The starting design is a 124-residue nanobody (VHH) that sits against a mostly helical surface of its target, an addiction module component from Nonlabens.

Target sequence: MKKEASIIIHQLRTAVHPEKKLMEIWRELELYEDDEKEETLADLDTKRQEFMAQGDEEFGNMLEKIITDIRIGIKPPQPKNVPKRF

Starting design: QVQLQESGGGLVQPGGSLRLSCAASGFPLSYNTMSWVRQAPEKGLEWVSTIYSSGDIKYYKDSVKGRFTVSRDNAKNTLYLQMNSLKPEDAAQYYCARDPGVSPYWLRRSGVLRGQGTQVTVSS

Residues are numbered sequentially along each chain, not by an antibody scheme. In the binder's CDR1, Y31, N32 and T33 together meet target R48, M52, E64 and T68. CDR2 lies along the target from E64 to I74. In CDR3, D99 and V102 engage target R71, while Y105, W106 and R109 cover the target helix from D34 to L41. All structures here are modeled, so every effect on binding is a prediction rather than a measurement.

The first mutant, D to E at position 99 with W to Y at position 106, is computed to be neutral. The longer acid loses the salt bridge and backbone hydrogen bond to target R71 and stays near the like-charged target D45. The tyrosine still packs against target E38 and R71 but no longer reaches K37 or L41. These losses do not explain the unchanged outcome, and the starting design is kept.

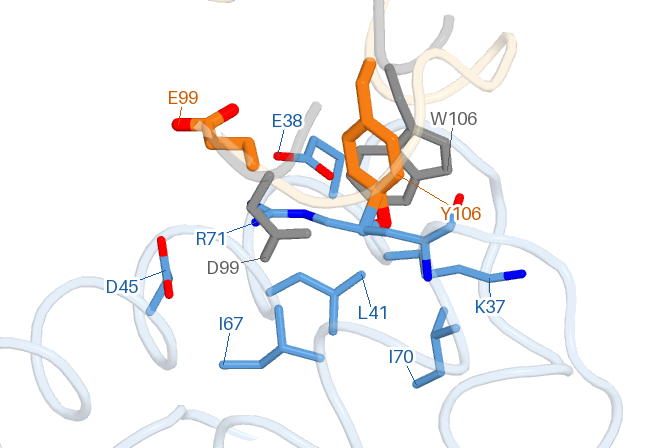
D to E at position 99 and W to Y at position 106, with old side chains gray, new ones orange, and target residues including E38, D45 and R71 blue. Here and below, any dashes link polar atoms that lie close in one sampled model; the text counts only contacts that most of the models share.

Combining Y to A at position 52 with R to L at position 98 gives a poorer predicted binder. Binder Y52 rests on target E64 and T68 and hydrogen bonds to D69, whereas binder R98 only grazes target Q49. The mutant cannot be placed reliably on the target. Loss of the aromatic ring is a plausible cause, but either replacement could be responsible.

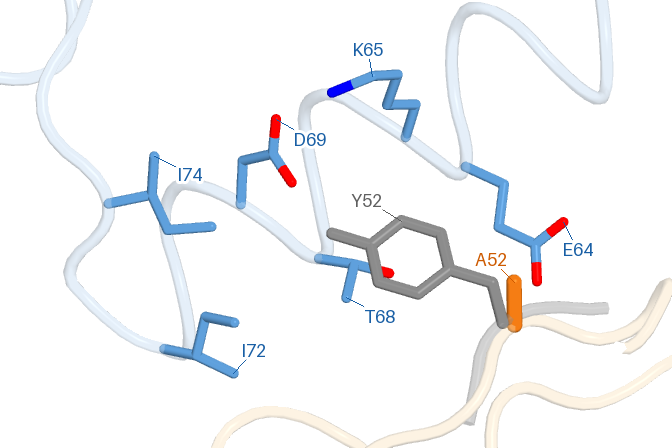
Y to A at position 52, with target E64, K65, T68 and D69.

Y to F at position 31 is computed to be neutral. The backbone hydrogen bond to target R48 persists, and the ring now touches target A53 as well as M52. The hydroxyl appears dispensable on this nonpolar patch.

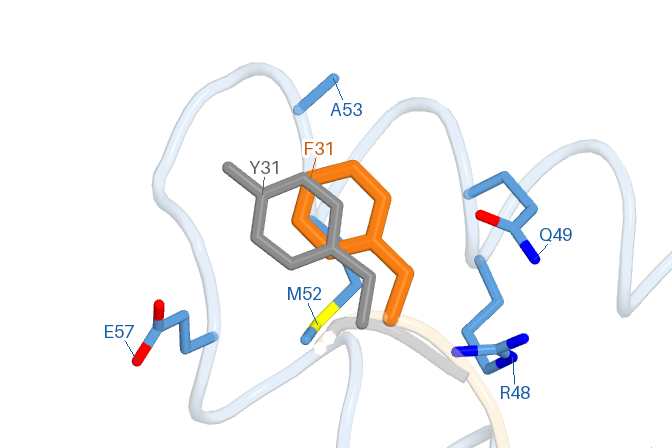
Y to F at position 31, beside target R48, M52 and A53.

Y to W at position 31 together with R to H at position 109 yields a comparable predicted binder. Tryptophan makes the same contacts as phenylalanine, suggesting room for aromatic rings of different sizes. Histidine stays against target E38 without the salt bridge, but it also removes a positive charge near target R71, and the two effects may offset each other.

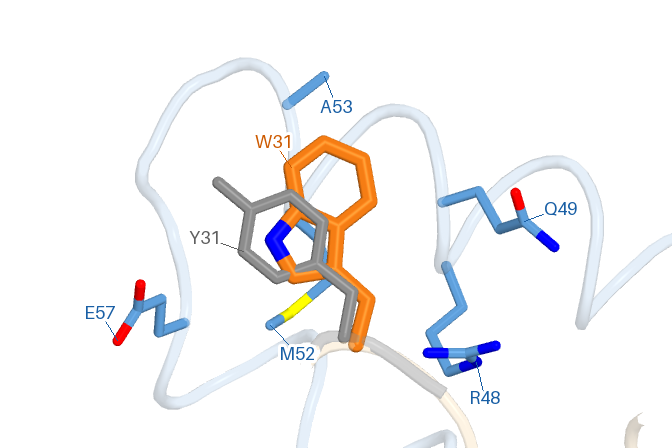
Y to W at position 31, beside target R48, M52 and A53.

Pairing Y to F at position 31 with R to K at position 109 leaves predicted binding about the same. Phenylalanine again covers target M52 and A53, and lysine preserves the salt bridge to target E38. The hydrogen bond from binder N32 to target R48 disappears with no evident net cost.

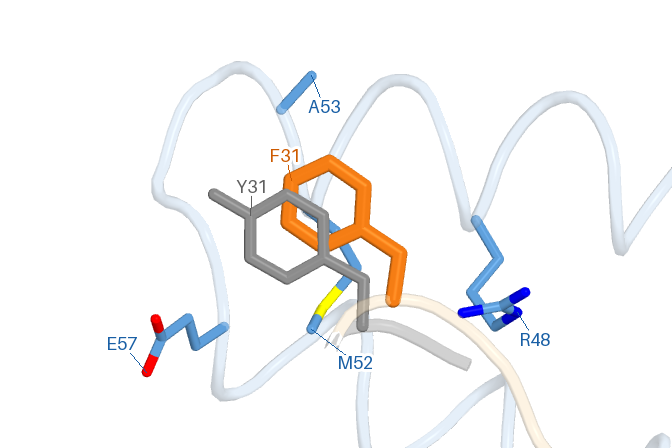
Y to F at position 31, with target R48, M52, A53 and E57.

S to R at position 53 is computed to be unfavorable. The serine hydrogen bonds to target E64 through both backbone and side chain, while the mutant has no dependable modeled placement. Although arginine could in principle pair with a glutamate, it is probably too bulky for this close contact.

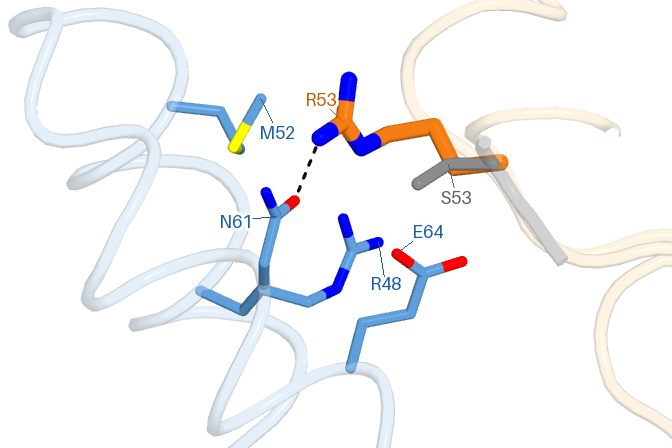
S to R at position 53, near target R48, M52, N61 and E64.

The mutant with N to W at position 32 and G to W at position 101 is computed to be neutral. Binder W32 trades a hydrogen bond to target R48 for packing against Q49, and binder W101 finds no lasting partner. Binder P100 gains contact with target T68 and R71, but binder V102 loses its backbone bond to R71. Gains and losses seem to balance.

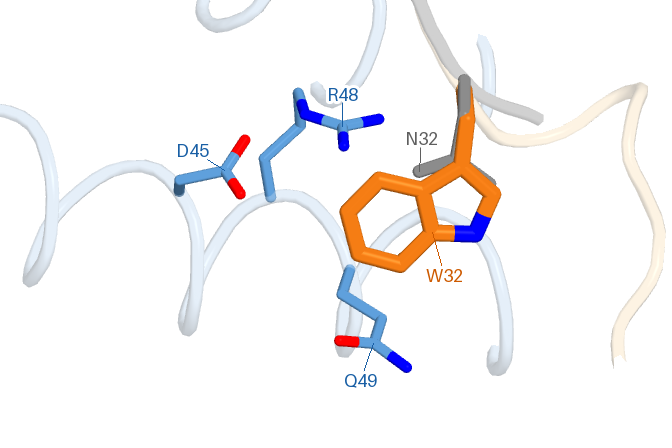
N to W at position 32, with target D45, R48 and Q49.

V to I at position 102 with Y to N at position 105 makes neither a better nor a poorer predicted binder. The isoleucine leaves target I72 and gives up the backbone bond to target R71, lying instead against K37, E38, L41 and R71. Binder W106 loses part of its hold on that surface, and the asparagine does not keep the tyrosine's contact with target D34. The starting design remains the best design so far.

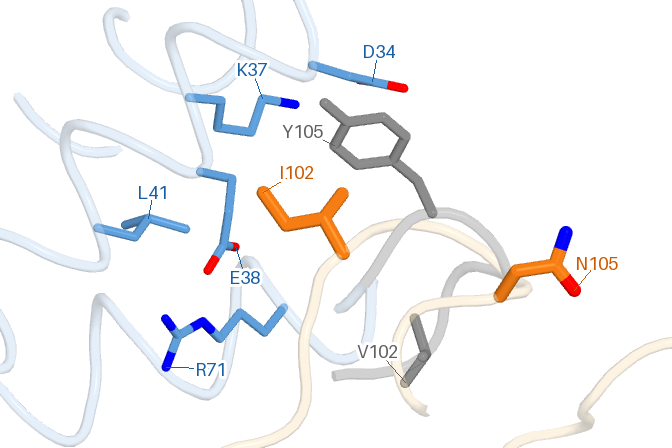
V to I at position 102 and Y to N at position 105, with the old binder laid onto the new pose near target D34, K37, E38, L41 and R71.

V to S at position 102 gives a far better predicted binder. Serine keeps the main-chain hydrogen bond with target R71 and the contact with I72, and adds a hydrogen bond to the I72 backbone that valine's side chain cannot make. A small hydroxyl probably suits this helix end, where backbone groups lack their usual partners. Binder D99 also gains a hydrogen bond to target T68 and is no longer close to D45, while binder Y105 bonds to the backbone of target D34. This mutant becomes the best design so far.

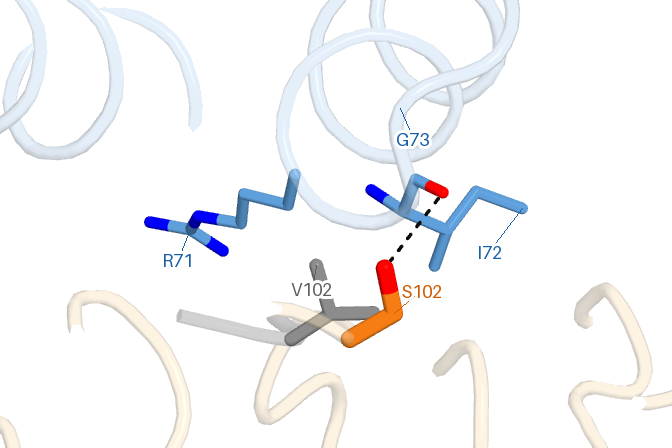
V to S at position 102, beside target R71, I72 and G73.

On that background, N to A at position 32 with Y to L at position 52 is computed to be favorable. Position 32 makes only marginal contact before and after. Leucine gives up the hydrogen bond to target D69 but lies against K65 as well as E64 and T68. Binder Y59 now bonds to target D69, and binder W47 and I57 reach target I72 and K65, respectively, although binder T33 and D99 lose their bonds to target T68. A closer fit around CDR2 may explain the gain, but neither replacement is tested alone. Both are carried forward.

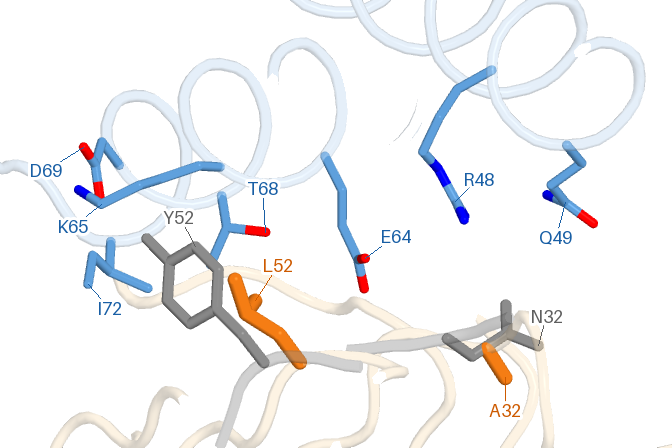
N to A at position 32 and Y to L at position 52, with target R48, E64, K65, T68 and D69.

Y to Q at position 31 plus D to T at position 99 produces a poorer predicted binder than the best design so far. Glutamine loses the packing against target M52 and A53 and the backbone bond to R48. Threonine removes a charge that again lies near target D45, but it only brushes R71. Since other aromatic residues are tolerated at position 31, the missing ring is a likely, though unproven, cause.

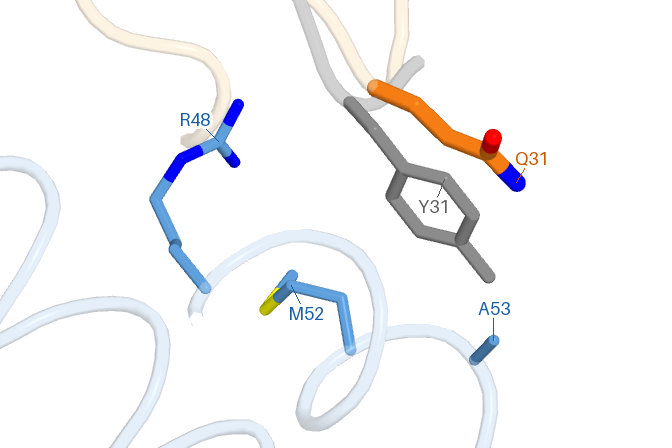
Y to Q at position 31, with target R48, M52 and A53.

T to D at position 33 is computed to be strongly unfavorable. Threonine donates a hydrogen bond to target E64, and no trustworthy pose emerges for the mutant. Aspartate would put a negative charge in place of that donor, so repulsion from the glutamate is a reasonable inference.

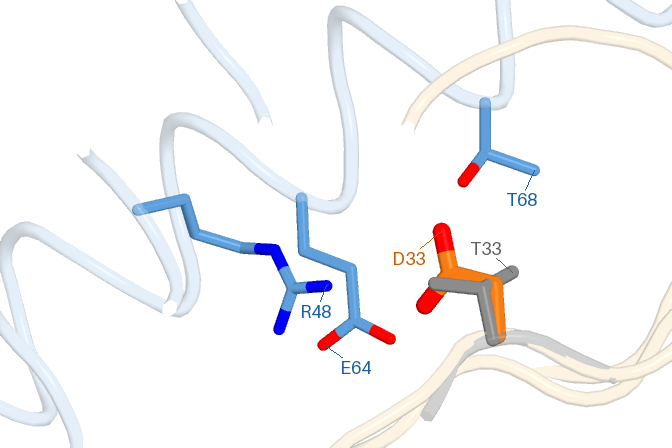
T to D at position 33, with the mutant laid onto the earlier design's pose near target R48, E64 and T68.

Y to F at position 59 combined with D to W at position 99 is a far poorer predicted binder. Phenylalanine retains the packing against target T68, I72 and I74 but cannot hydrogen bond to D69. The new tryptophan leans on target R71, and binder W106 loses contact with target K37. The missing hydroxyl, the added bulk in CDR3, or both may account for the drop.

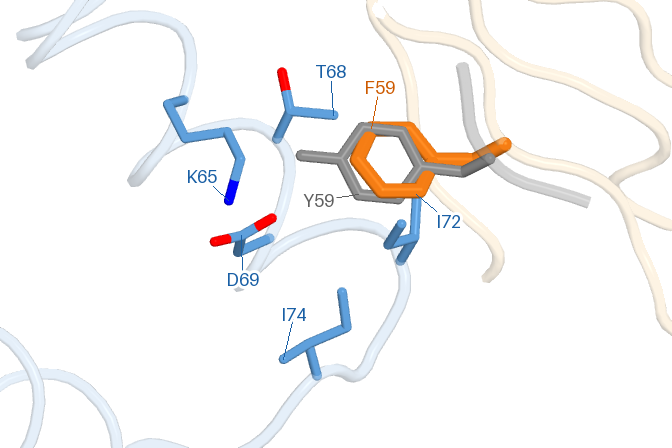
Y to F at position 59, with target T68, D69, I72 and I74.

A to K at position 32 with P to A at position 100 is computed to be favorable. Where alanine scarcely reaches the target, lysine lies along target Q49 and hydrogen bonds to it, and binder T33 gains a bond to target R48. Binder A100 makes only glancing contact with target R71, where proline had no steady partner. The lysine's reach and polar tip offer a plausible explanation, though removing proline could also let CDR3 adjust. Both replacements enter the best design so far.

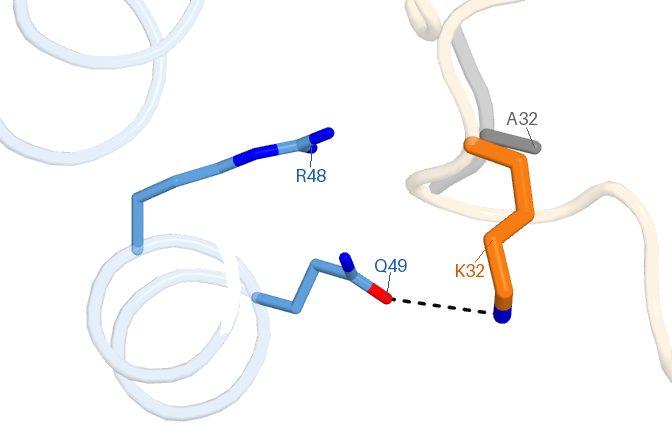
A to K at position 32, beside target R48 and Q49.

W to Y at position 106, now on its own, is computed to be neutral and is not kept. The smaller ring again holds target E38 and R71 while releasing K37 and L41, which suggests that the indole's extra coverage adds little.

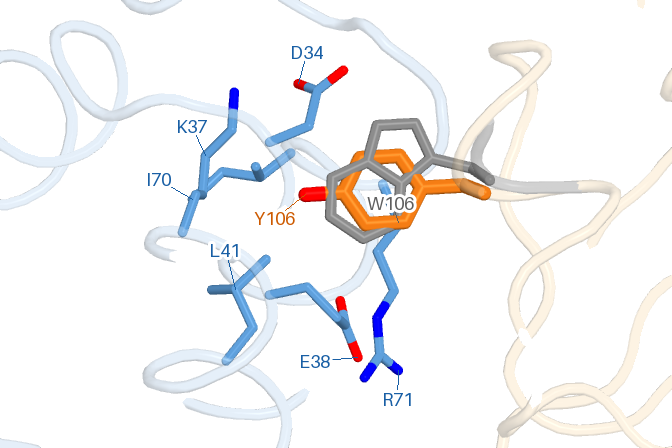
W to Y at position 106, with target K37, E38, L41 and R71.

T to S at position 33 together with R to N at position 109 gives a much poorer predicted binder. Serine keeps the hydrogen bond to target E64 but bonds to T68 in place of R48. Asparagine loses both the salt bridge and the packing with target E38. Histidine and lysine, tolerated in earlier mutants, both stay against E38, so losing that contact entirely may matter, although the serine could share the blame.

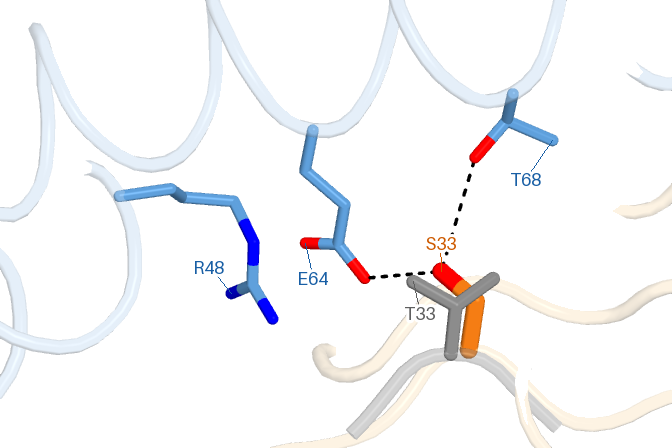
T to S at position 33, with target R48, E64 and T68.

K to A at position 32 with Y to F at position 59 is computed to be unfavorable. Alanine gives up the contacts with target Q49, and phenylalanine loses the bond to target D69 while adding contact with K65. Binder Y31 also lets go of target A53, and binder T33 of target R48. Each replacement removes a hydrogen bond, and their effects cannot be separated.

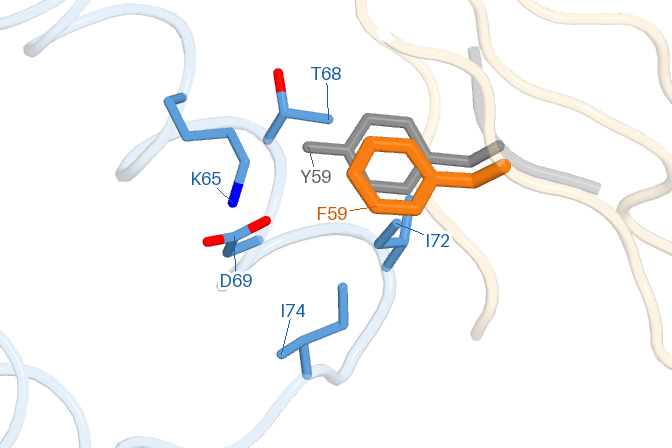
Y to F at position 59, with target K65, T68, D69, I72 and I74.

The best design overall carries N to K at position 32, Y to L at position 52, P to A at position 100 and V to S at position 102. It is a far better predicted binder than the start, and its interface is modeled with confidence.

Final design: QVQLQESGGGLVQPGGSLRLSCAASGFPLSYKTMSWVRQAPEKGLEWVSTILSSGDIKYYKDSVKGRFTVSRDNAKNTLYLQMNSLKPEDAAQYYCARDAGSSPYWLRRSGVLRGQGTQVTVSS

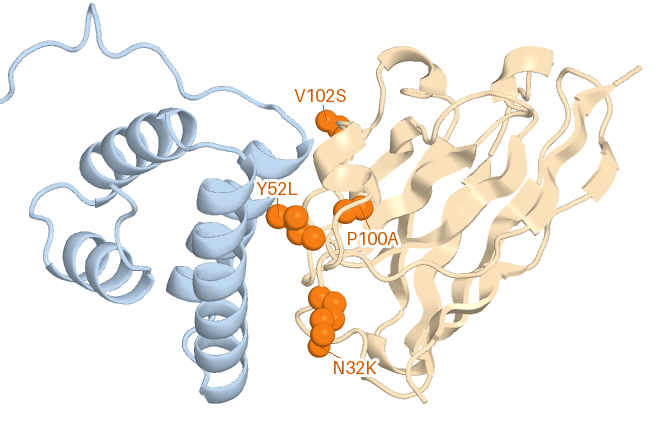
The whole final complex, with the target pale blue, the binder pale orange and the side chains that differ from the start as orange spheres.

Against this target, the predictions most clearly favor a small hydroxyl side chain at binder position 102, where serine bonds to the backbone of target I72. In CDR1 they favor an aromatic ring at position 31 over target M52 and A53, lysine at 32 toward target Q49, and threonine at 33 beside target R48 and E64. In CDR2 they favor leucine at 52 against the target helix, serine at 53 for target E64, and tyrosine at 59 to cover target I72 and I74 while bonding to D69. The support for K32, L52, Y59 and A100 in the binder comes only from paired replacements.

Around target E38, the favored arrangement has tryptophan or tyrosine at binder position 106 and a side chain at 109 that stays in contact, as arginine, lysine and histidine do. The predictions argue against an acid at position 33 or a bulky arginine at 53, both facing target E64. More tentatively, they disfavor losing the ring at 31, the hydroxyl at 59 or the reach at 109, and placing tryptophan at 99.